# A minibinder at the surface of lactam utilization protein LamB

The target was the lactam utilization protein LamB from a Flavobacteriaceae bacterium.

Target sequence: MDSLKNHIHINLDVGEGIVDETQLFSKVSAVNIACGGHAGDDFTISLAINFALENQNEIGLHPSYQDRENFGRLSMQLSSDELIAQWYGQYELFIKNLNRENATLNHIKPHGALYNDLLHNQNLAKAFVRSLSFFSQPLIVYTMYGSALHKEAKAANFEVQFEAFLDRSYLSSLKLTPRSIKGAILEEPTEVMTQLNHLKLNKGLYNLTDTWIPIKAQTYCLHSDHSNTLAILNYLHRNFRP

Starting binder sequence: QPPPVGDFGQFPPAEVRRRARLALQYAGLDATDRDIDDFAEVLRAENQDGYTIREFLAYTRRWFRATQ

Here is the predicted structure of the unmutated complex.
């Protein structure tokens, strides 16, 4: 195990069918497996779980709004009951495959618009957290510090790991720069290393206008759908100093 | 419970090709588009009855090595 993984907990979205992600598993701590909402099916879930076991990754599910066409990136304005119904099928598909592979569930990380809606919508966050009560084992929730989901998960006695994004710029502590805006995505390995160092050492980062944003984080996301993700991870592994 | 791998002859050709590509990727193999097409043809022609995902990946590795 190299120095980076011993000090920096990196998570990666997998099973999404966008790129060949298999070289990335050994380079990260945790994987978030698409479980039939925005992407994924019985076959891809089994593949990703089996490969995560081989690479000793922490395994989590990555549920979304049930909208493959938009990759779970459009908010659906669901009632609490509609949300629970949509994600229950994803839960069942994931758990079936988890049990088939004799794997242990570590965490849950929502995807796309669901992730973002759970940052700001307290009623939706309460419903989502209530639906977690059916898991038969301890479960860690990934979300941003100070989010609605953070507050509701803590109120229900779930463990929360606070997440920051290494490859994205921020507008505020709970809002990433929209992808359509220039500078939203950090593509250069040196830019990502700088953000990692600020987050790890100084508990924050600079936004696009050089305003300091305090950020509390325990897990750090890189997105596999960026063309440069492998190069970024290799750079971090080579150049990280404990 | 039903295995995630089965009789590929029951899937549309595009789905078999998608599954062939994923199998080659997750088996750790540096497959070309031709390798993917060829493996998809093998999967459509052969019965993979009863394979676990681990057994299917081992089969995928053996096939790939034999055809290189």
């Amino acid at each position: 195990m190299d120095s980076l993984k011993n000090h920096i907990h990196i998570n990666l979205d997998v099973g999404e069918g966008i790129v060949d992600e298999t070289q990335l598993f050994s380079k990260v701590s945790a994987v978030n497996i698409a479980c039939g909402g925005h992407a994924g099916d019985d076959f891809t879930i089994s593949l990703a779980i089996n490969f995560a076991l081989e690479n000793q990754n922490e395994i989590g599910l990555h549920p979304s709004y049930q909208d493959r066409e938009n990759f779970g990136r459009l908010s659906m304005q669901l009632s609490s009951d509609e949300l629970i119904a949509q994600w229950y099928g994803q839960y069942e598909l994931f758990i079936k495959n988890l049990n088939r592979e004799n794997a242990t569930l570590n965490h849950i990380k929502p995807h796309g618009a669901l992730y973002n809606d759970l940052l700001h919508n307290q009623n939706l966050a309460k419903a989502f957290v209530r639906s977690l009560s059916f898991f038969s084992q301890p479960l860690i929730v990934y979300t941003m510090y100070g989010s609605a989901l953070h507050k509701e998960a803590k109120a229900a006695n779930f463990e929360v790991q606070f997440e920051a994004f290494l490859d994205r710029s921020y507008l505020s502590s709970l809002k990433l720069t929209p992808r359509s805006i220039k500078g939203a995505i950090l593509e250069e390995p040196t830019e990502v290393m700088t953000q990692l160092n600020h987050l790890k050492l100084n508990k924050g980062l600079y936004n696009l206008t050089d305003t300091w944003i305090p950020i509390k984080a325990q897990t750090y996301c890189l997105h596999s759908d960026h063309s440069n993700t492998l190069a970024i991870l290799n750079y971090l592994h080579r150049n990280f100093r404990p | 419970q039903p295995p995630p791998v089965g009789d590929f002859g029951q899937f549309p050709p595009a789905e078999v090709r998608r599954r062939a590509r994923l199998a080659l990727q997750y088996a750790g193999l540096d497959a070309t588009d031709r390798d993917i097409d060829d493996f998809a043809e093998v999967l459509r022609a052969e019965n993979q009855d009863g394979y676990t995902i681990r057994e299917f990946l081992a089969y995928t590795r053996r096939w790939f090595r034999a055809t290189q």

Every structure and binding outcome described here was computed, and none rests on an experimental measurement.

## The binder's helices against the target's Phe43 and Leu47

Round 1 introduced Q25L and I53F into the starting design and gave a poorer predicted binder. On the binder's first helix, Leu25 kept the glutamine's contact with the target's Asp20 and also reached Thr22. On its third helix, Ile53 had rested against the target's Phe43, Ser46, Leu47 and Asn50, whereas phenylalanine missed Asn50. The neighbouring binder residue Arg54 lost its hydrogen bond to the target's Asn50 and its salt bridge with Glu101. These losses may have outweighed new contacts elsewhere, but neither change was tested alone. The starting design remained the template, the best design so far and the basis for the next changes.

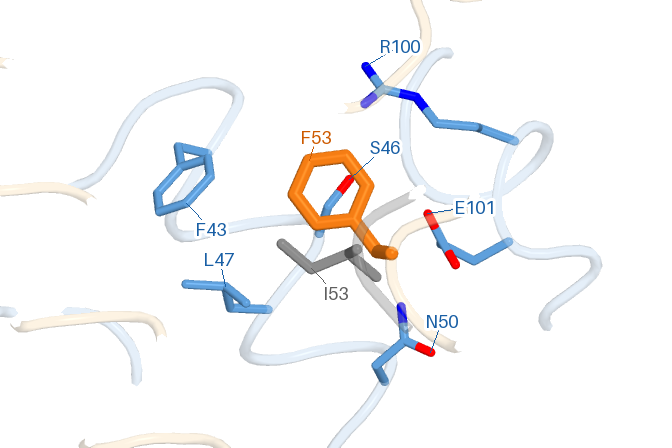
The I53F change beside the target's Phe43, Ser46, Leu47 and Asn50, with the old side chain in gray, the new one in orange and target residues in blue. Each close-up shows one of several predicted models, with close polar atoms joined by dashes; the description keeps to bonds found in a majority of the models.

In round 2, P2N, R19K and L57F together were predicted to destabilize the complex greatly and were discarded. Binder position 2 still hydrogen-bonded through its backbone to the target's Arg100, and position 57 still touched the target's Leu47. The new Lys19 stayed against the target's Phe43 and added a salt bridge with Asp41. The damage may have been indirect, since the binder's Ile53 lost contact with the target's Phe43 and the binder's Arg54 no longer bonded to the target's Asn50.

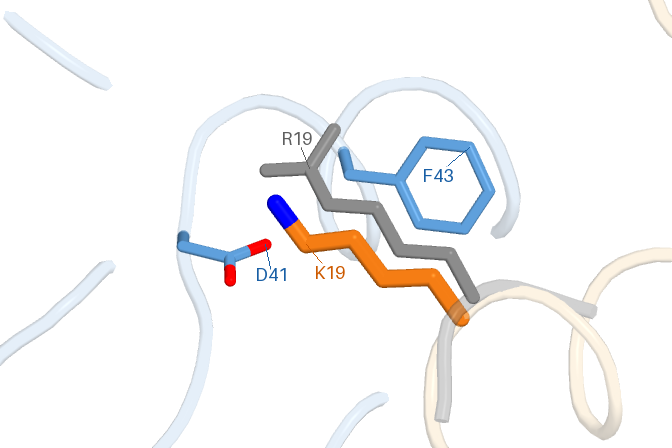
The R19K change with the target's Asp41 and Phe43.

Round 3 tested Y26M alone, which made the design far less likely to bind, by the model. Tyr26, on the binder's first helix, had hydrogen-bonded to the target's Glu21 while nestling among Thr22, Phe25, Leu47 and Phe51. With methionine, the binder could not be placed reliably. A flexible chain was probably a poor substitute for a broad, rigid ring in this largely hydrophobic patch.

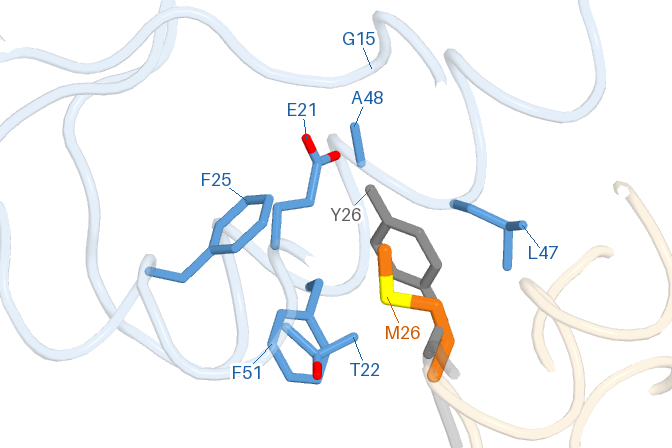
The Y26M change among the target's Glu21, Thr22, Phe25, Leu47 and Phe51.

L22F, in round 4, produced a much poorer predicted binder. The leucine on the first helix had lain against the target's Phe43, but phenylalanine instead met Gly17, Thr44 and Leu47. The larger ring apparently could not occupy the leucine's place, and its new contacts did not compensate.

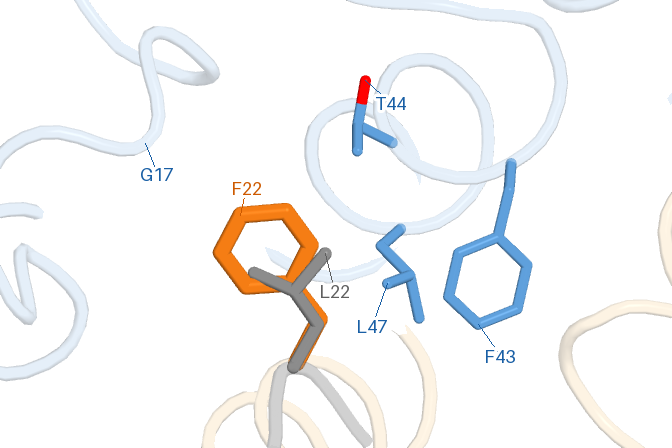
The L22F change near the target's Gly17, Phe43, Thr44 and Leu47.

Round 5 tried Y26D, which was predicted to destabilize the complex severely. No dependable binding arrangement emerged, and the template kept its tyrosine. Aspartate is short and costly to strip of water, so it was presumably ill suited to the nonpolar surface that the ring had covered.

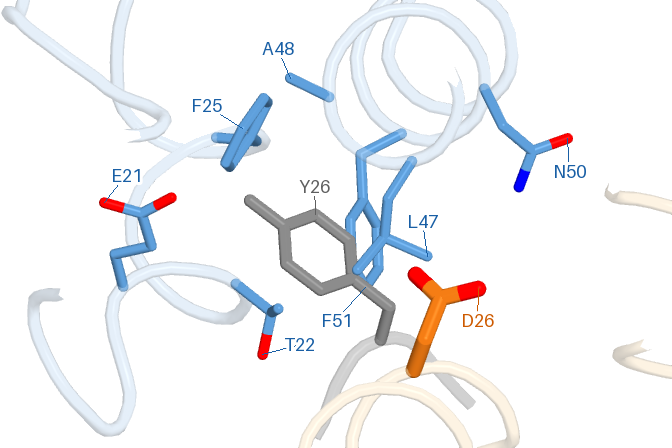
The Y26D change with the target's Glu21, Phe25, Leu47 and Phe51.

## The second helix and the edge near the target's Asp20

Round 6 made the single change I36V and yielded a better predicted binder, which became the template. Neither residue at this position on the binder's second helix touched the target consistently. Removing a methyl group may have adjusted the binder's internal packing, but the contacts did not explain the gain.

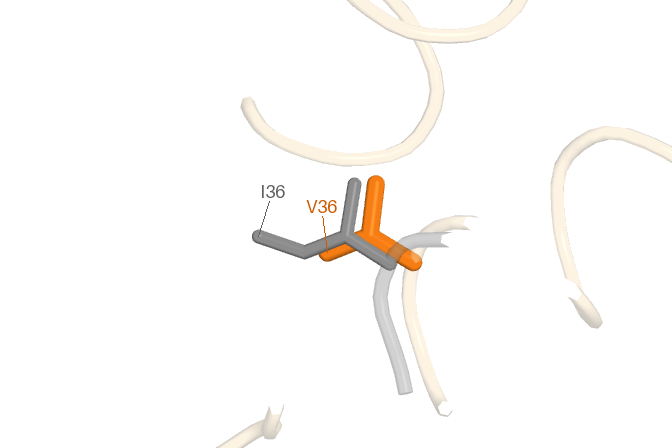
The I36V change, with no target residue near enough to be drawn.

With Q1R and Q25R in round 7, the design was about as likely to bind as the template, by the model, and neither change was kept. Binder position 1 had no lasting contact before or after. Arg25 retained the glutamine's contact with the target's Asp20 and added a salt bridge. Ion pairs must compete with water, which could explain the lack of benefit.

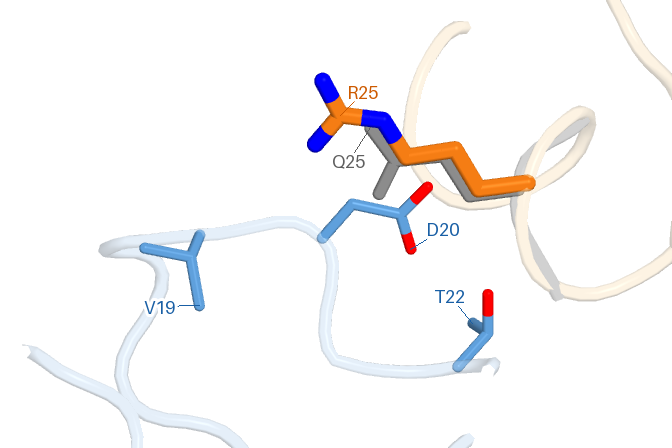
The Q25R change beside the target's Val19, Asp20 and Thr22.

Round 8 combined G28Q, T32D and R34A, which were predicted to stabilize the complex and all entered the template. In the loop after the binder's first helix, Gln28 reached the target's Phe51, where glycine had made no steady contact. Binder positions 32 and 34 stayed out of the interface. Wider coverage of Phe51 was a plausible cause, although G28Q was never isolated.

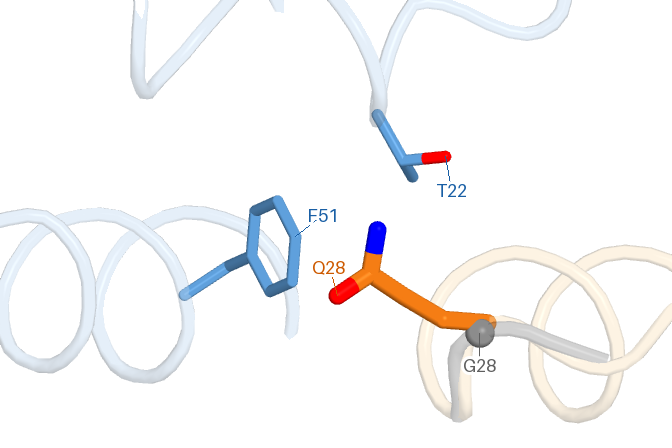
The G28Q change with the target's Thr22 and Phe51.

## Polar partners around the hydrophobic patch

R54L in round 9 left the design less likely to bind, by the model, and was rejected. Leucine still touched the target's Asn50 but could reproduce neither the arginine's hydrogen bond to it nor the salt bridge with the target's Glu101. A new backbone hydrogen bond between the binder's Gln25 and the target's Thr22 seemingly failed to repay that loss.

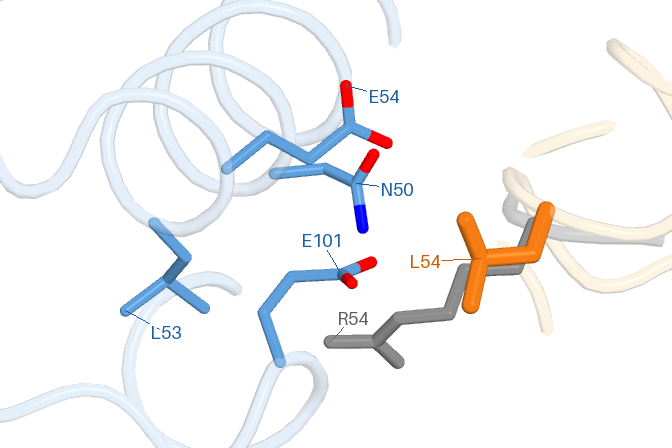
The R54L change near the target's Asn50, Leu53, Glu54 and Glu101.

Round 10 tested Y26F and gave a comparable predicted binder, so tyrosine stayed. Phenylalanine gave up the hydrogen bond to the target's Glu21 and the contact with Ala48, yet remained against Thr22, Phe25, Leu47 and Phe51. Set beside methionine and aspartate, this suggested that the aromatic ring mattered much more than its hydroxyl.

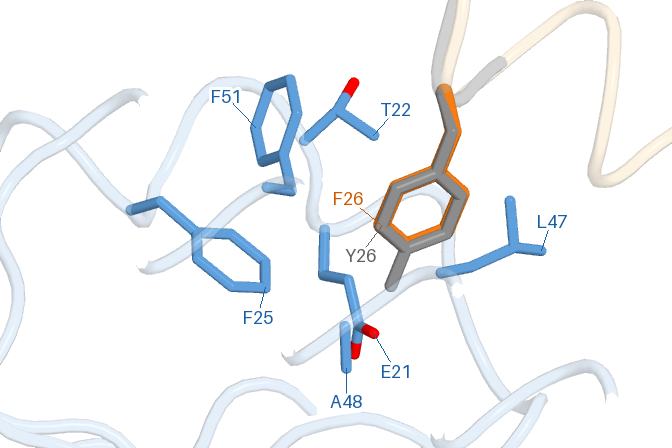
The Y26F change among the target's Glu21, Thr22, Phe25, Leu47, Ala48 and Phe51.

P4T and Q25R, paired in round 11, were predicted to leave the stability of the complex essentially unchanged and were not adopted. Threonine lost the proline's contact with the target's Arg100, while Arg25 lay against the target's Asp20, this time without a salt bridge. Both binder positions appeared to tolerate these residues, unless opposing effects cancelled.

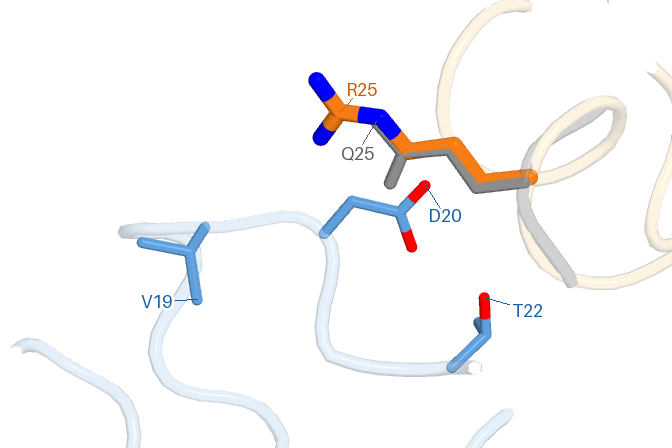
The Q25R change shown with the target's Val19, Asp20 and Thr22.

Round 12 restored an original residue through A34R, and the model found binding about equally likely. Neither side chain engaged the target steadily, and the template retained alanine. The gain in round 8 therefore probably came from G28Q, T32D or both.

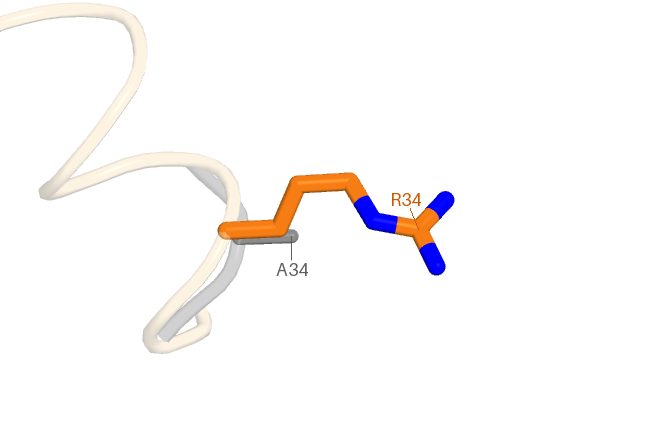
The A34R change, with no target residue within drawing distance.

In round 13, Y26V with R54T made a far poorer predicted binder, and both were dropped. Valine reached only Leu47 and Phe51 of the target patch that tyrosine had covered. Threonine preserved the hydrogen bond to the target's Asn50 but not the salt bridge with Glu101. Contacts along the binder's first helix also rearranged, with Arg19 replacing Arg18 as the partner of the target's Asp41. Earlier rounds suggested that losing the ring and losing the arginine could each have contributed.

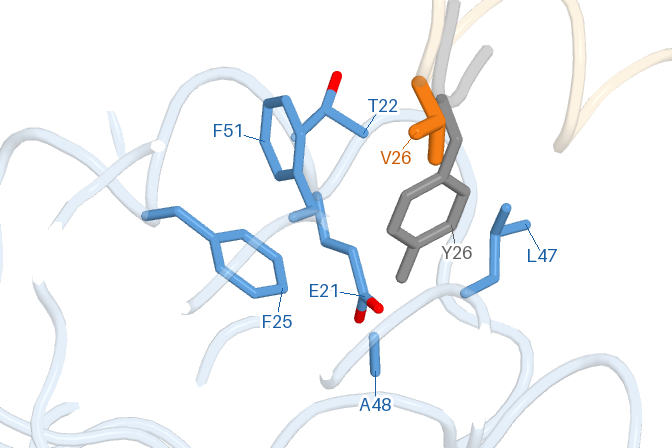
The Y26V change with the target's Glu21, Thr22, Phe25, Leu47 and Phe51.

## The amino-terminal loop and the target's Asp41 to Phe43

Round 14 brought together V5Y, R19V and Q25N, a set predicted to destabilize the complex and not carried forward. The binder's Val5 had only grazed the target's Phe43, whereas tyrosine lay against the target's Asp42 and made a backbone hydrogen bond with Lys96. Valine at binder position 19 still touched Phe43, and the new Asn25 met the target's Val19 instead of Asp20. The whole binder shifted on the target, so the loss could not be assigned to any one change.

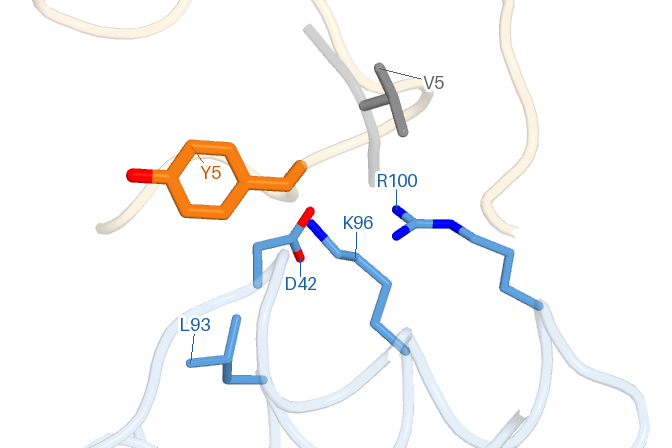
The V5Y change near the target's Asp42, Leu93, Lys96 and Arg100, with the old binder laid onto the new pose.

G6Y and Y51M in round 15 made the design more likely to bind, by the model, and both joined the template. Tyr6 settled against the target's Phe43, where glycine had lacked a steady contact, while binder position 51 remained outside the interface. The binder's Phe8 also reached Phe43, its Gln1 met the target's Asn99, and its Arg19 formed a salt bridge with the target's Asp41, although its Ile53 left Phe43. An aromatic cluster around Phe43 was a reasonable explanation, but an indirect effect of Y51M could not be excluded.

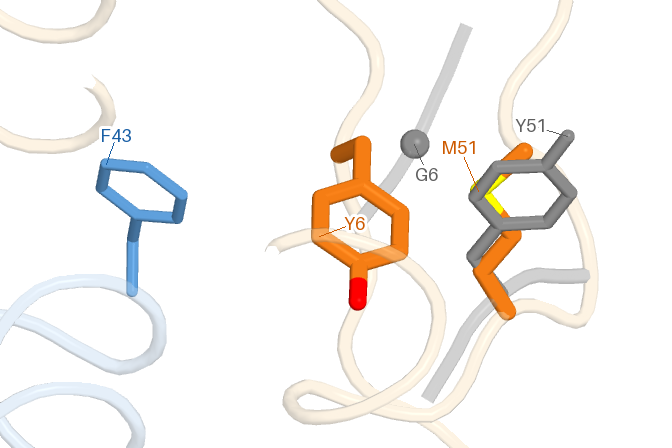
The G6Y and Y51M changes with the target's Phe43.

Round 16 paired Q1Y with R19V, and the result was a much poorer predicted binder. Tyr1 kept the glutamine's contact with the target's Arg100 but lost Asn99. Valine stayed against the target's Phe43 but could not pair with Asp41, and the binder's Phe8 came away from Phe43. The missing salt bridge may have mattered, though position 19 was never changed alone.

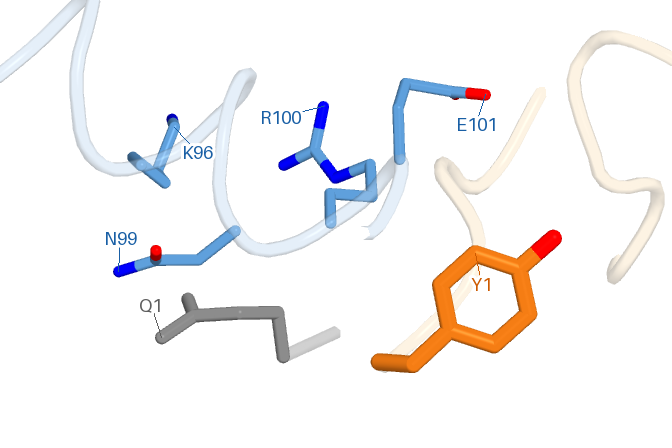
The Q1Y change beside the target's Lys96, Asn99, Arg100 and Glu101.

## The interface as a whole

The best design was the template from round 15, which carried G6Y, G28Q, T32D, R34A, I36V and Y51M. It was a far better predicted binder than the starting design, and its interface was modelled with confidence.

Final binder sequence: QPPPVYDFGQFPPAEVRRRARLALQYAQLDADDADVDDFAEVLRAENQDGMTIREFLAYTRRWFRATQ

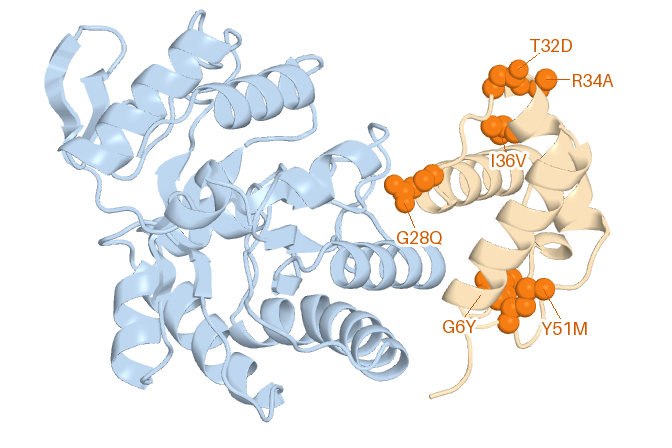
The whole final complex, with the target in pale blue, the binder in pale orange and the side chains that differ from the start as orange spheres.

The predictions most clearly favored an aromatic ring at binder position 26, either tyrosine or phenylalanine, against the target's Thr22, Phe25, Leu47 and Phe51. They also favored arginine at 54 to engage the target's Asn50 and Glu101, leucine over phenylalanine at 22, and valine over isoleucine at 36, away from the interface. On the weaker evidence of combined changes, they preferred binder residues Tyr6 against the target's Phe43, Gln28 against its Phe51, Ile53 and Leu57 against its Leu47, and Arg19 alongside Arg18 opposite its Asp41.

The changes to avoid, by the model, were nonaromatic residues at 26, loss of the arginine at 54 and perhaps at 19, and phenylalanine at 22 and possibly at 53 or 57. Offering the target's Asp20 a salt bridge brought no evident predicted advantage.